# Mutating a minibinder against a DNA-binding response regulator

The target is a DNA-binding response regulator from the Bacteroidota/Chlorobiota group.

Target sequence: MKKIRLLIIEDNRLLREGLTEVLKREPDFEVITAIQTDEKMLTKIQTSDIDVVLLDLGLQSYDSLDVVKLFRKNDKNVKMVLMGLFATHSEVLDFVECGVKGFILKNATVDDFLTTIRAVAKGEKVLPAYLTDSLFAQIIEQSLNGPEGERKIIESVQMTQREKEVIELIAEGLTNKEIGQKLYISPHTIKSHVHNILEKLTLHSRLQIAKYAHDKESSAINDEAG

Starting binder sequence: SEADERYLARVDRRLSIISQVTKGSENLDLLNLILIALNLQLEQVHFRFSEKIRRGELSEEIREEVERILRRGREIRRMVIERIREVERRQ

All structures and binding outcomes here are computed predictions, and none has been measured in an experiment.

Trial 1. Mutating the binder's glutamate 51 to aspartate is predicted to preserve binding. Glu51, on the second helix, has no steady contact with the target, and the shorter Asp51 only grazes target Gly123. Swapping one acid for another seems to matter little this far out. The starting design remains the reference.

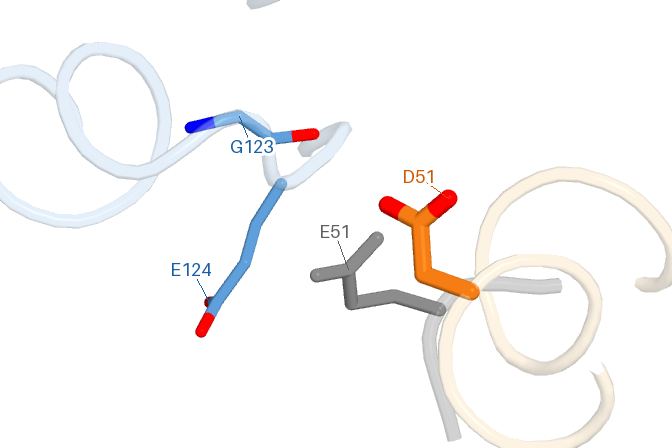
Glutamate 51 to aspartate beside target Gly123 and Glu124, with the old side chain in gray, the new one in orange and target residues in blue. Here and below, any dashes link polar atoms that lie close in one sampled model; some don't hold up in repeat predictions, and the text doesn't count them.

Trial 2. With leucine 33 changed to aspartate, the binder is predicted to hold the target more loosely. Leu33, on the second helix, packs against target Gln138 and Ile139. The mutant cannot be placed reliably on the target, so its contacts are unknown, but a charge that must shed water to sit against isoleucine is a likely liability. Leu33 stays.

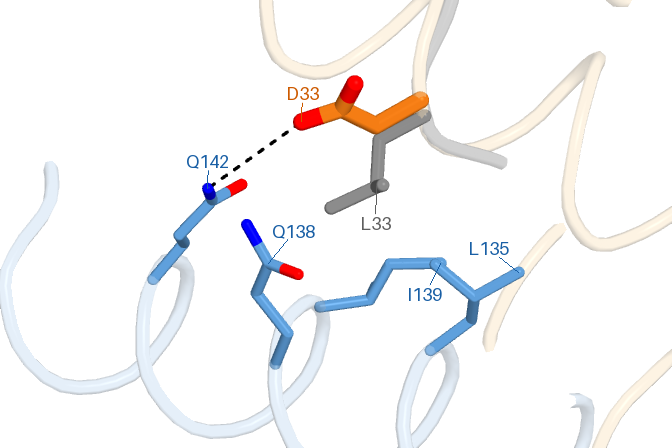
Leucine 33 to aspartate, with target Leu135, Gln138, Ile139 and Gln142.

Trial 3. Mutating asparagine 39 to glutamate and leucine 40 to phenylalanine gives a binder predicted to bind more strongly than the reference. Both sit on the second helix. Leu40 lies against target Leu127 and Leu131, whereas Phe40 reaches target Val96, Leu127 and Leu135, plausibly filling this hydrophobic patch better. Asn39 has no steady partner, and Glu39 brushes target Lys125. Elsewhere, binder Ile18 gains contact with target Ile139, and binder Glu43 loses its salt bridge to that lysine. The credit cannot be divided here, and both mutations enter the reference.

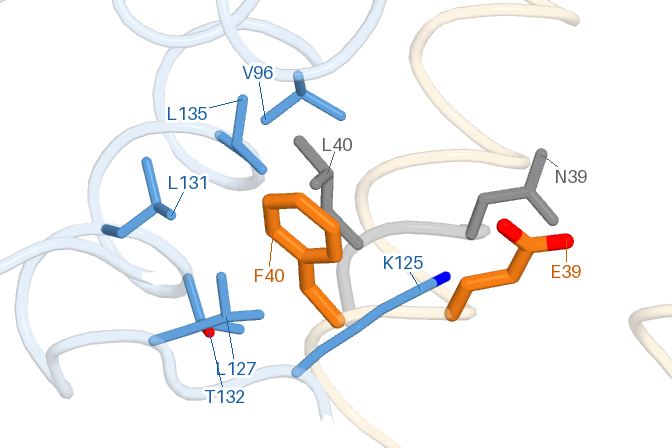
Leucine 40 to phenylalanine and asparagine 39 to glutamate, with target Val96, Lys125, Leu127, Leu131, Thr132 and Leu135.

Trial 4. With valine 21 to isoleucine and glutamate 43 to glycine, predicted affinity rises above the reference. Val21, on the binder's first helix, rests on target Ile154, while Ile21 lightly touches target Ile139, Ser143, Ile153 and Ile154. Glu43 has no steady contact by now, and Gly43 just skims target Lys125. These faint contacts explain little, so the benefit may be indirect: binder Glu39 settles against that lysine and binder Phe40 reaches target Phe103, although binder Ile18 loses target Ile139. Both mutations are carried forward.

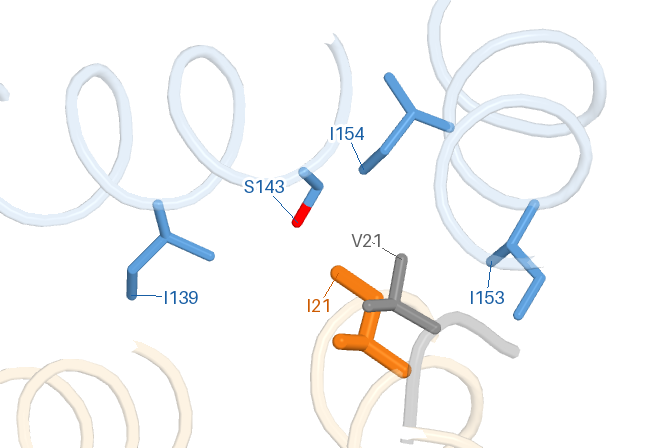
Valine 21 to isoleucine, with target Ile139, Ser143, Ile153 and Ile154.

Trial 5. Changing arginine 14 to valine is predicted to weaken the interaction greatly. From the binder's first helix, Arg14 packs against target Asp133 and Phe136 and forms a salt bridge with the aspartate. The mutant has no dependable bound arrangement. Valine has neither arginine's reach nor its positive charge, which probably accounts for the loss. Arg14 is retained.

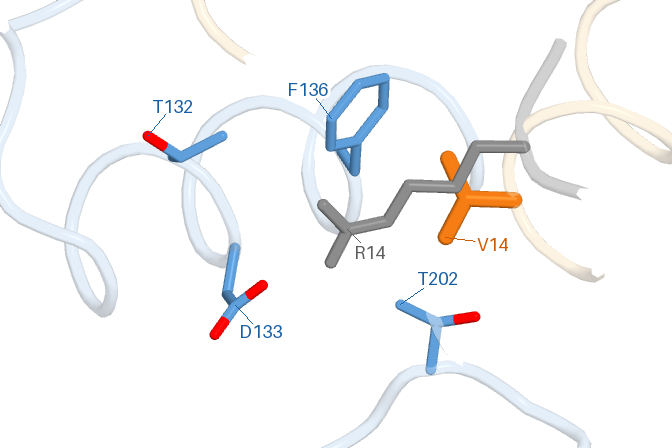
Arginine 14 to valine, with target Thr132, Asp133, Phe136 and Thr202.

Trial 6. Mutating glutamine 41 to glycine and glycine 43 back to glutamate impairs predicted binding. Gln41, on the second helix, lies against target Thr132 and Phe136, while Gly41 hardly reaches the threonine. Glu43 leans on target Lys125 but brings its negative charge close to target Glu124, and binder Glu39 loses its hold on the lysine. Lost packing and charge repulsion could both contribute, despite a new hydrogen bond from binder Gln44 to the backbone of target Leu127. Neither mutation is kept.

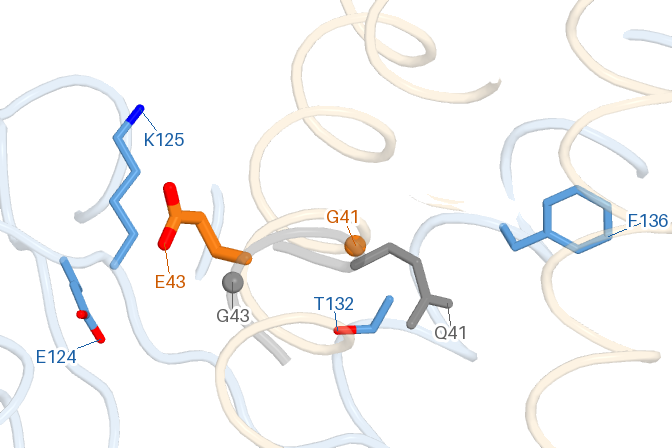
Glycine 43 to glutamate and glutamine 41 to glycine, with target Glu124, Lys125, Thr132 and Phe136.

Trial 7. With arginine 10 to glutamate and arginine 14 to phenylalanine, the binder is expected to bind more loosely. In the reference, both of these first-helix arginines form salt bridges with target Asp133. Glu10 only grazes target Tyr212, and Phe14 packs against target Phe136 without pairing with the aspartate. Binder Ile18, Ala37 and Gln41 all lose contact with Phe136. New hydrogen bonds from binder Arg13 to the target's backbone apparently do not compensate, and the reference stands.

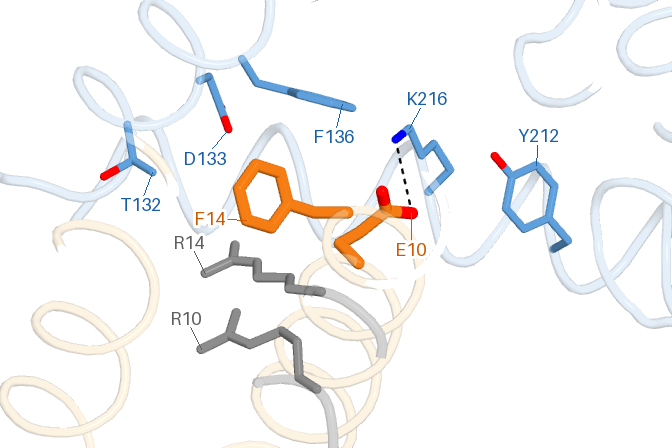
Arginine 14 to phenylalanine and arginine 10 to glutamate, with target Thr132, Asp133, Phe136, Tyr212 and Lys216.

Trial 8. Mutating leucine 30 to isoleucine and phenylalanine 47 to tyrosine gives a binder predicted to bind more weakly. Near the start of the second helix, Leu30 contacts target Ile139 and Gln142, whereas Ile30 contacts Gln142 and Ser143. Farther along, Phe47 touches target Thr115, Ala119 and Val126, but Tyr47 keeps only the threonine. Each swap gives up hydrophobic partners, so either could be responsible. Both are discarded.

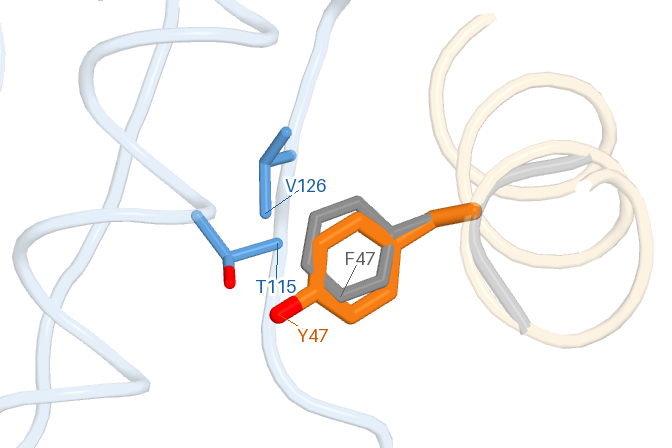
Phenylalanine 47 to tyrosine, with target Thr115 and Val126 and the old binder laid onto the new pose.

Trial 9. With isoleucine 36 to tyrosine and phenylalanine 40 to valine, predicted affinity sinks below the reference. Tyr36, on the second helix, keeps the isoleucine's contact with target Val96 and adds target Lys125 and Leu135. Phe40 spans target Val96, Phe103, Lys125, Val126 and Leu127, but Val40 keeps only Leu127, touching Thr132 and Leu135 in place of the rest as the binder shifts. A ring at 36 may not replace one at 40, though the two effects are entangled. The reference is unchanged.

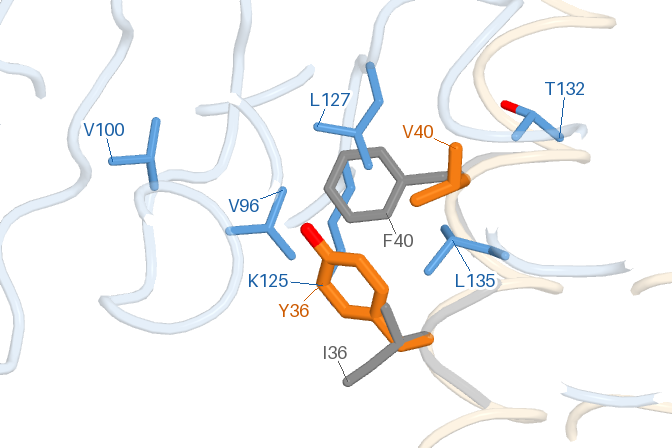
Phenylalanine 40 to valine and isoleucine 36 to tyrosine, with target Val96, Val100, Lys125, Leu127, Thr132 and Leu135 and the old binder laid onto the new pose.

Trial 10. Changing phenylalanine 40 to histidine is predicted to weaken the interaction. His40 contacts target Leu127 and Leu135 but gives up Val96, Phe103, Lys125 and Val126, and binder Glu39 also slips off the lysine. This single mutation suggests that a ring alone is not enough: the smaller, more polar histidine seems a poorer match for the largely hydrophobic patch. Phe40 stays.

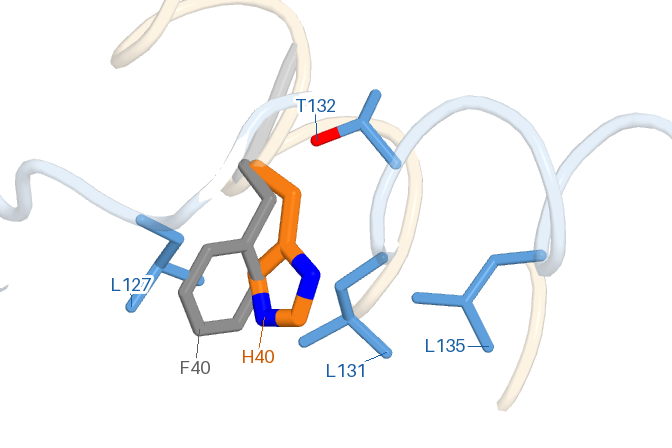
Phenylalanine 40 to histidine, with target Leu127, Leu131, Thr132 and Leu135 and the old binder laid onto the new pose.

Trial 11. Mutating arginine 14 to tyrosine and glutamine 41 to histidine severely impairs predicted binding. The original residues both touch target Phe136, one from each helix, and Arg14 also pairs with target Asp133. No trustworthy pose emerges for the mutant. Losing the salt bridge would fit the earlier trials at 14, but the histidine's share is unknown. Neither mutation is adopted.

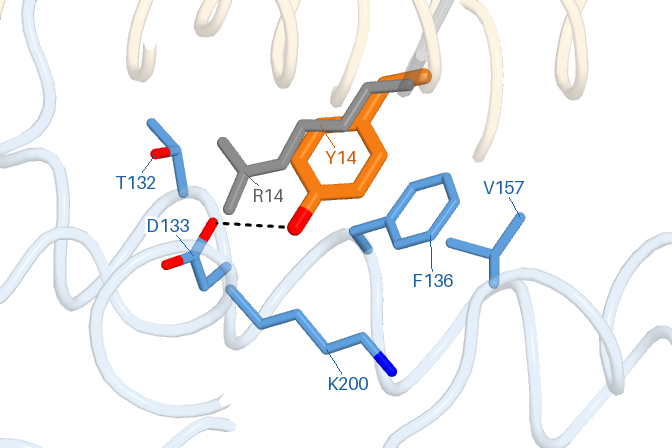
Arginine 14 to tyrosine, with target Thr132, Asp133, Phe136, Val157 and Lys200.

Trial 12. With phenylalanine 47 changed to valine, the binder is predicted to bind far more tightly. Val47 keeps the contacts with target Thr115 and Val126 and drops Ala119, while binder Gln44 loses its hydrogen bond to target Thr132. The contacts do not explain such a large gain. One possibility, consistent with the tyrosine variant, is that a ring crowds this site and a compact hydrophobic group lets the helix sit more comfortably. Val47 joins the reference.

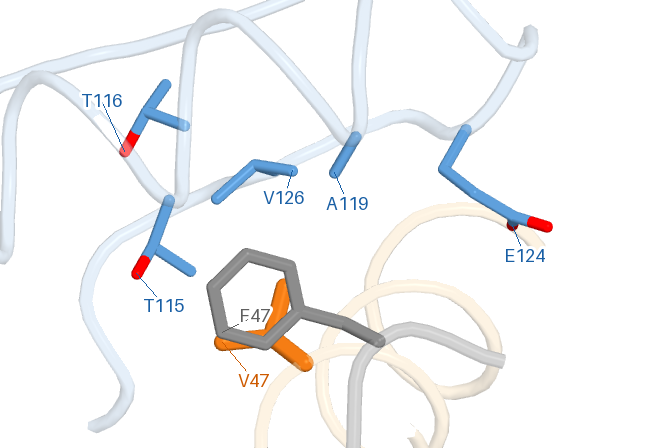
Phenylalanine 47 to valine, with target Thr115, Thr116, Ala119, Glu124 and Val126.

Trial 13. Mutating arginine 14 to glycine and glutamate 39 to serine gives a binder predicted to bind much more weakly. In the reference, Arg14 forms a salt bridge with target Asp133, and Glu39 now forms one with target Lys125. Both vanish, and the binder adopts a different pose, with Gly14 skimming target Phe136 and Ile140 and Ser39 hydrogen bonding to the backbone of target Ser90. The charge pairs may help hold the helices in register. Both mutations are dropped.

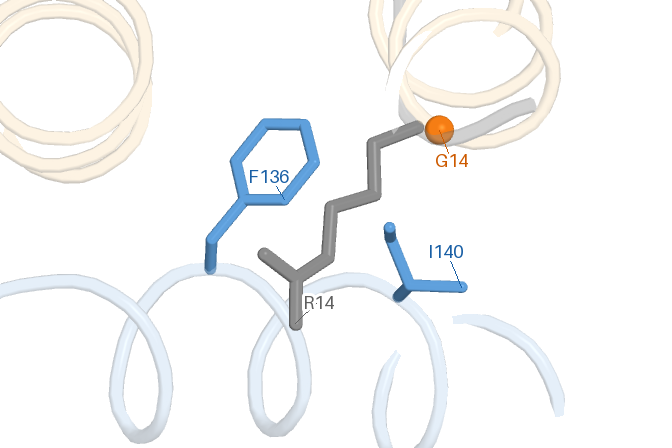
Arginine 14 to glycine, with target Phe136 and Ile140 and the old binder laid onto the new pose.

Trial 14. With glutamate 39 returned to asparagine, predicted affinity falls far below the reference. The salt bridge to target Lys125 is lost, and Asn39 instead touches target Leu93 and hydrogen bonds to the backbone of target Ser90. The binder shifts, and its Ile36 and Phe40 both leave target Val96. This isolates a mutation first made in a pair, and suggests that the glutamate helps position its hydrophobic neighbors. Glu39 remains.

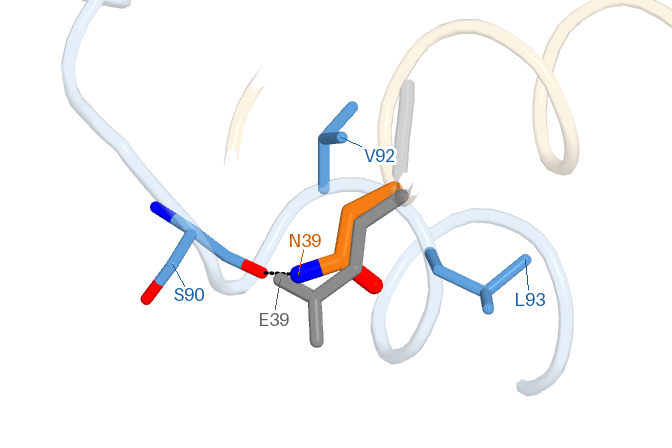
Glutamate 39 to asparagine, with target Ser90, Val92 and Leu93 and the old binder laid onto the new pose.

Trial 15. Changing arginine 14 to leucine is predicted to weaken the interaction sharply. Leu14 still packs against target Phe136 but no longer engages target Asp133. Elsewhere, binder Ile21 gains target Ile154 and binder Val47 loses target Thr115. Since the Phe136 contact survives, the missing salt bridge is the likeliest cause, as it is absent from every replacement tried here. Arg14 is kept.

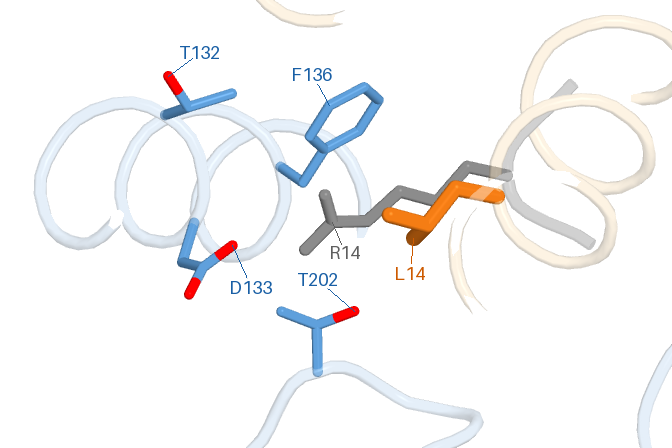
Arginine 14 to leucine, with target Thr132, Asp133, Phe136 and Thr202.

Trial 16. Mutating isoleucine 21 to glutamine and leucine 30 to glutamate greatly impairs predicted binding. Ile21 now rests against target Glu150, whereas Gln21 hydrogen bonds to target Ser143. Glu30 finds no steady partner, giving up the leucine's contacts with target Ile139 and Gln142. Binder Ile17, Gln20 and Ser25 also lose target Val157, Ile153 and Glu150, respectively. The new hydrogen bond seems a poor trade for this packing, although neither mutation can be blamed alone. Both are rejected.

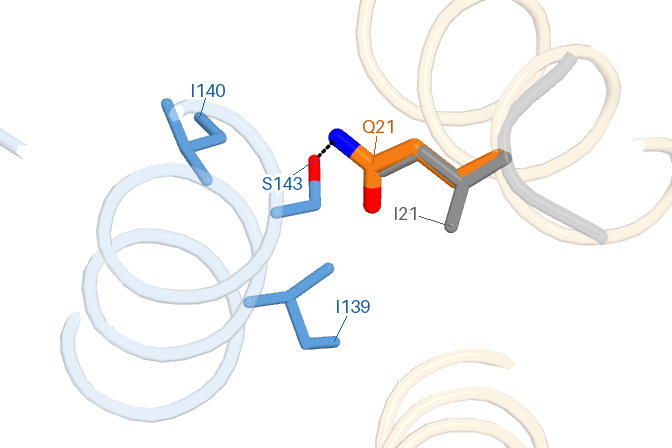
Isoleucine 21 to glutamine, with target Ile139, Ile140 and Ser143.

The best design is the one from trial 12, with a confidently modelled interface and much stronger predicted binding than the start. It carries valine 21 to isoleucine, asparagine 39 to glutamate, leucine 40 to phenylalanine, glutamate 43 to glycine and phenylalanine 47 to valine.

Final binder sequence: SEADERYLARVDRRLSIISQITKGSENLDLLNLILIALEFQLGQVHVRFSEKIRRGELSEEIREEVERILRRGREIRRMVIERIREVERRQ

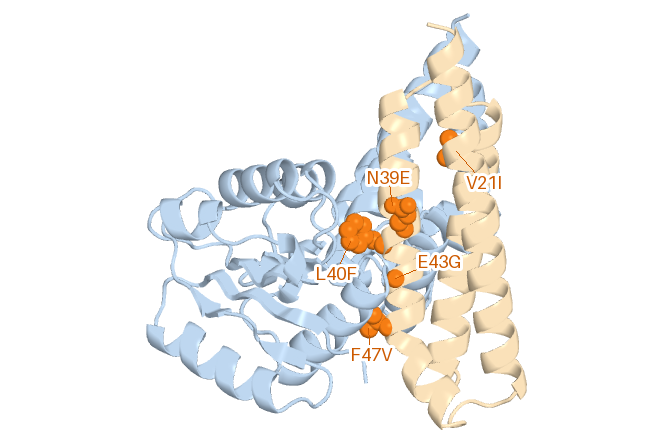
The whole final complex, with the target in pale blue, the binder in pale orange and the side chains that differ from the start as orange spheres.

For this target, the predictions favor a hydrophobic interface held in place by complementary charges. The binder does best with arginine at 14, facing target Asp133 and Phe136, and glutamate at 39, facing target Lys125. Binder position 40 favors phenylalanine for the patch around target Val96, Phe103 and Leu127, while 47 favors the compact valine against target Thr115 and Val126. Binder Ile18, Leu30, Leu33 and Ile34 cover target Ile139, and binder Ala37 and Gln41 help enclose target Phe136. Isoleucine at 21, glycine at 43 and the retention of Leu30 and Gln41 are supported only by paired mutations.

The predictions argue against uncharged replacements at binder positions 14 and 39, a smaller or more polar residue at 40, a bulky ring at 47 and an acid at 33. Less certainly, they disfavor acids at 30 and at 43, where glutamate can approach target Glu124.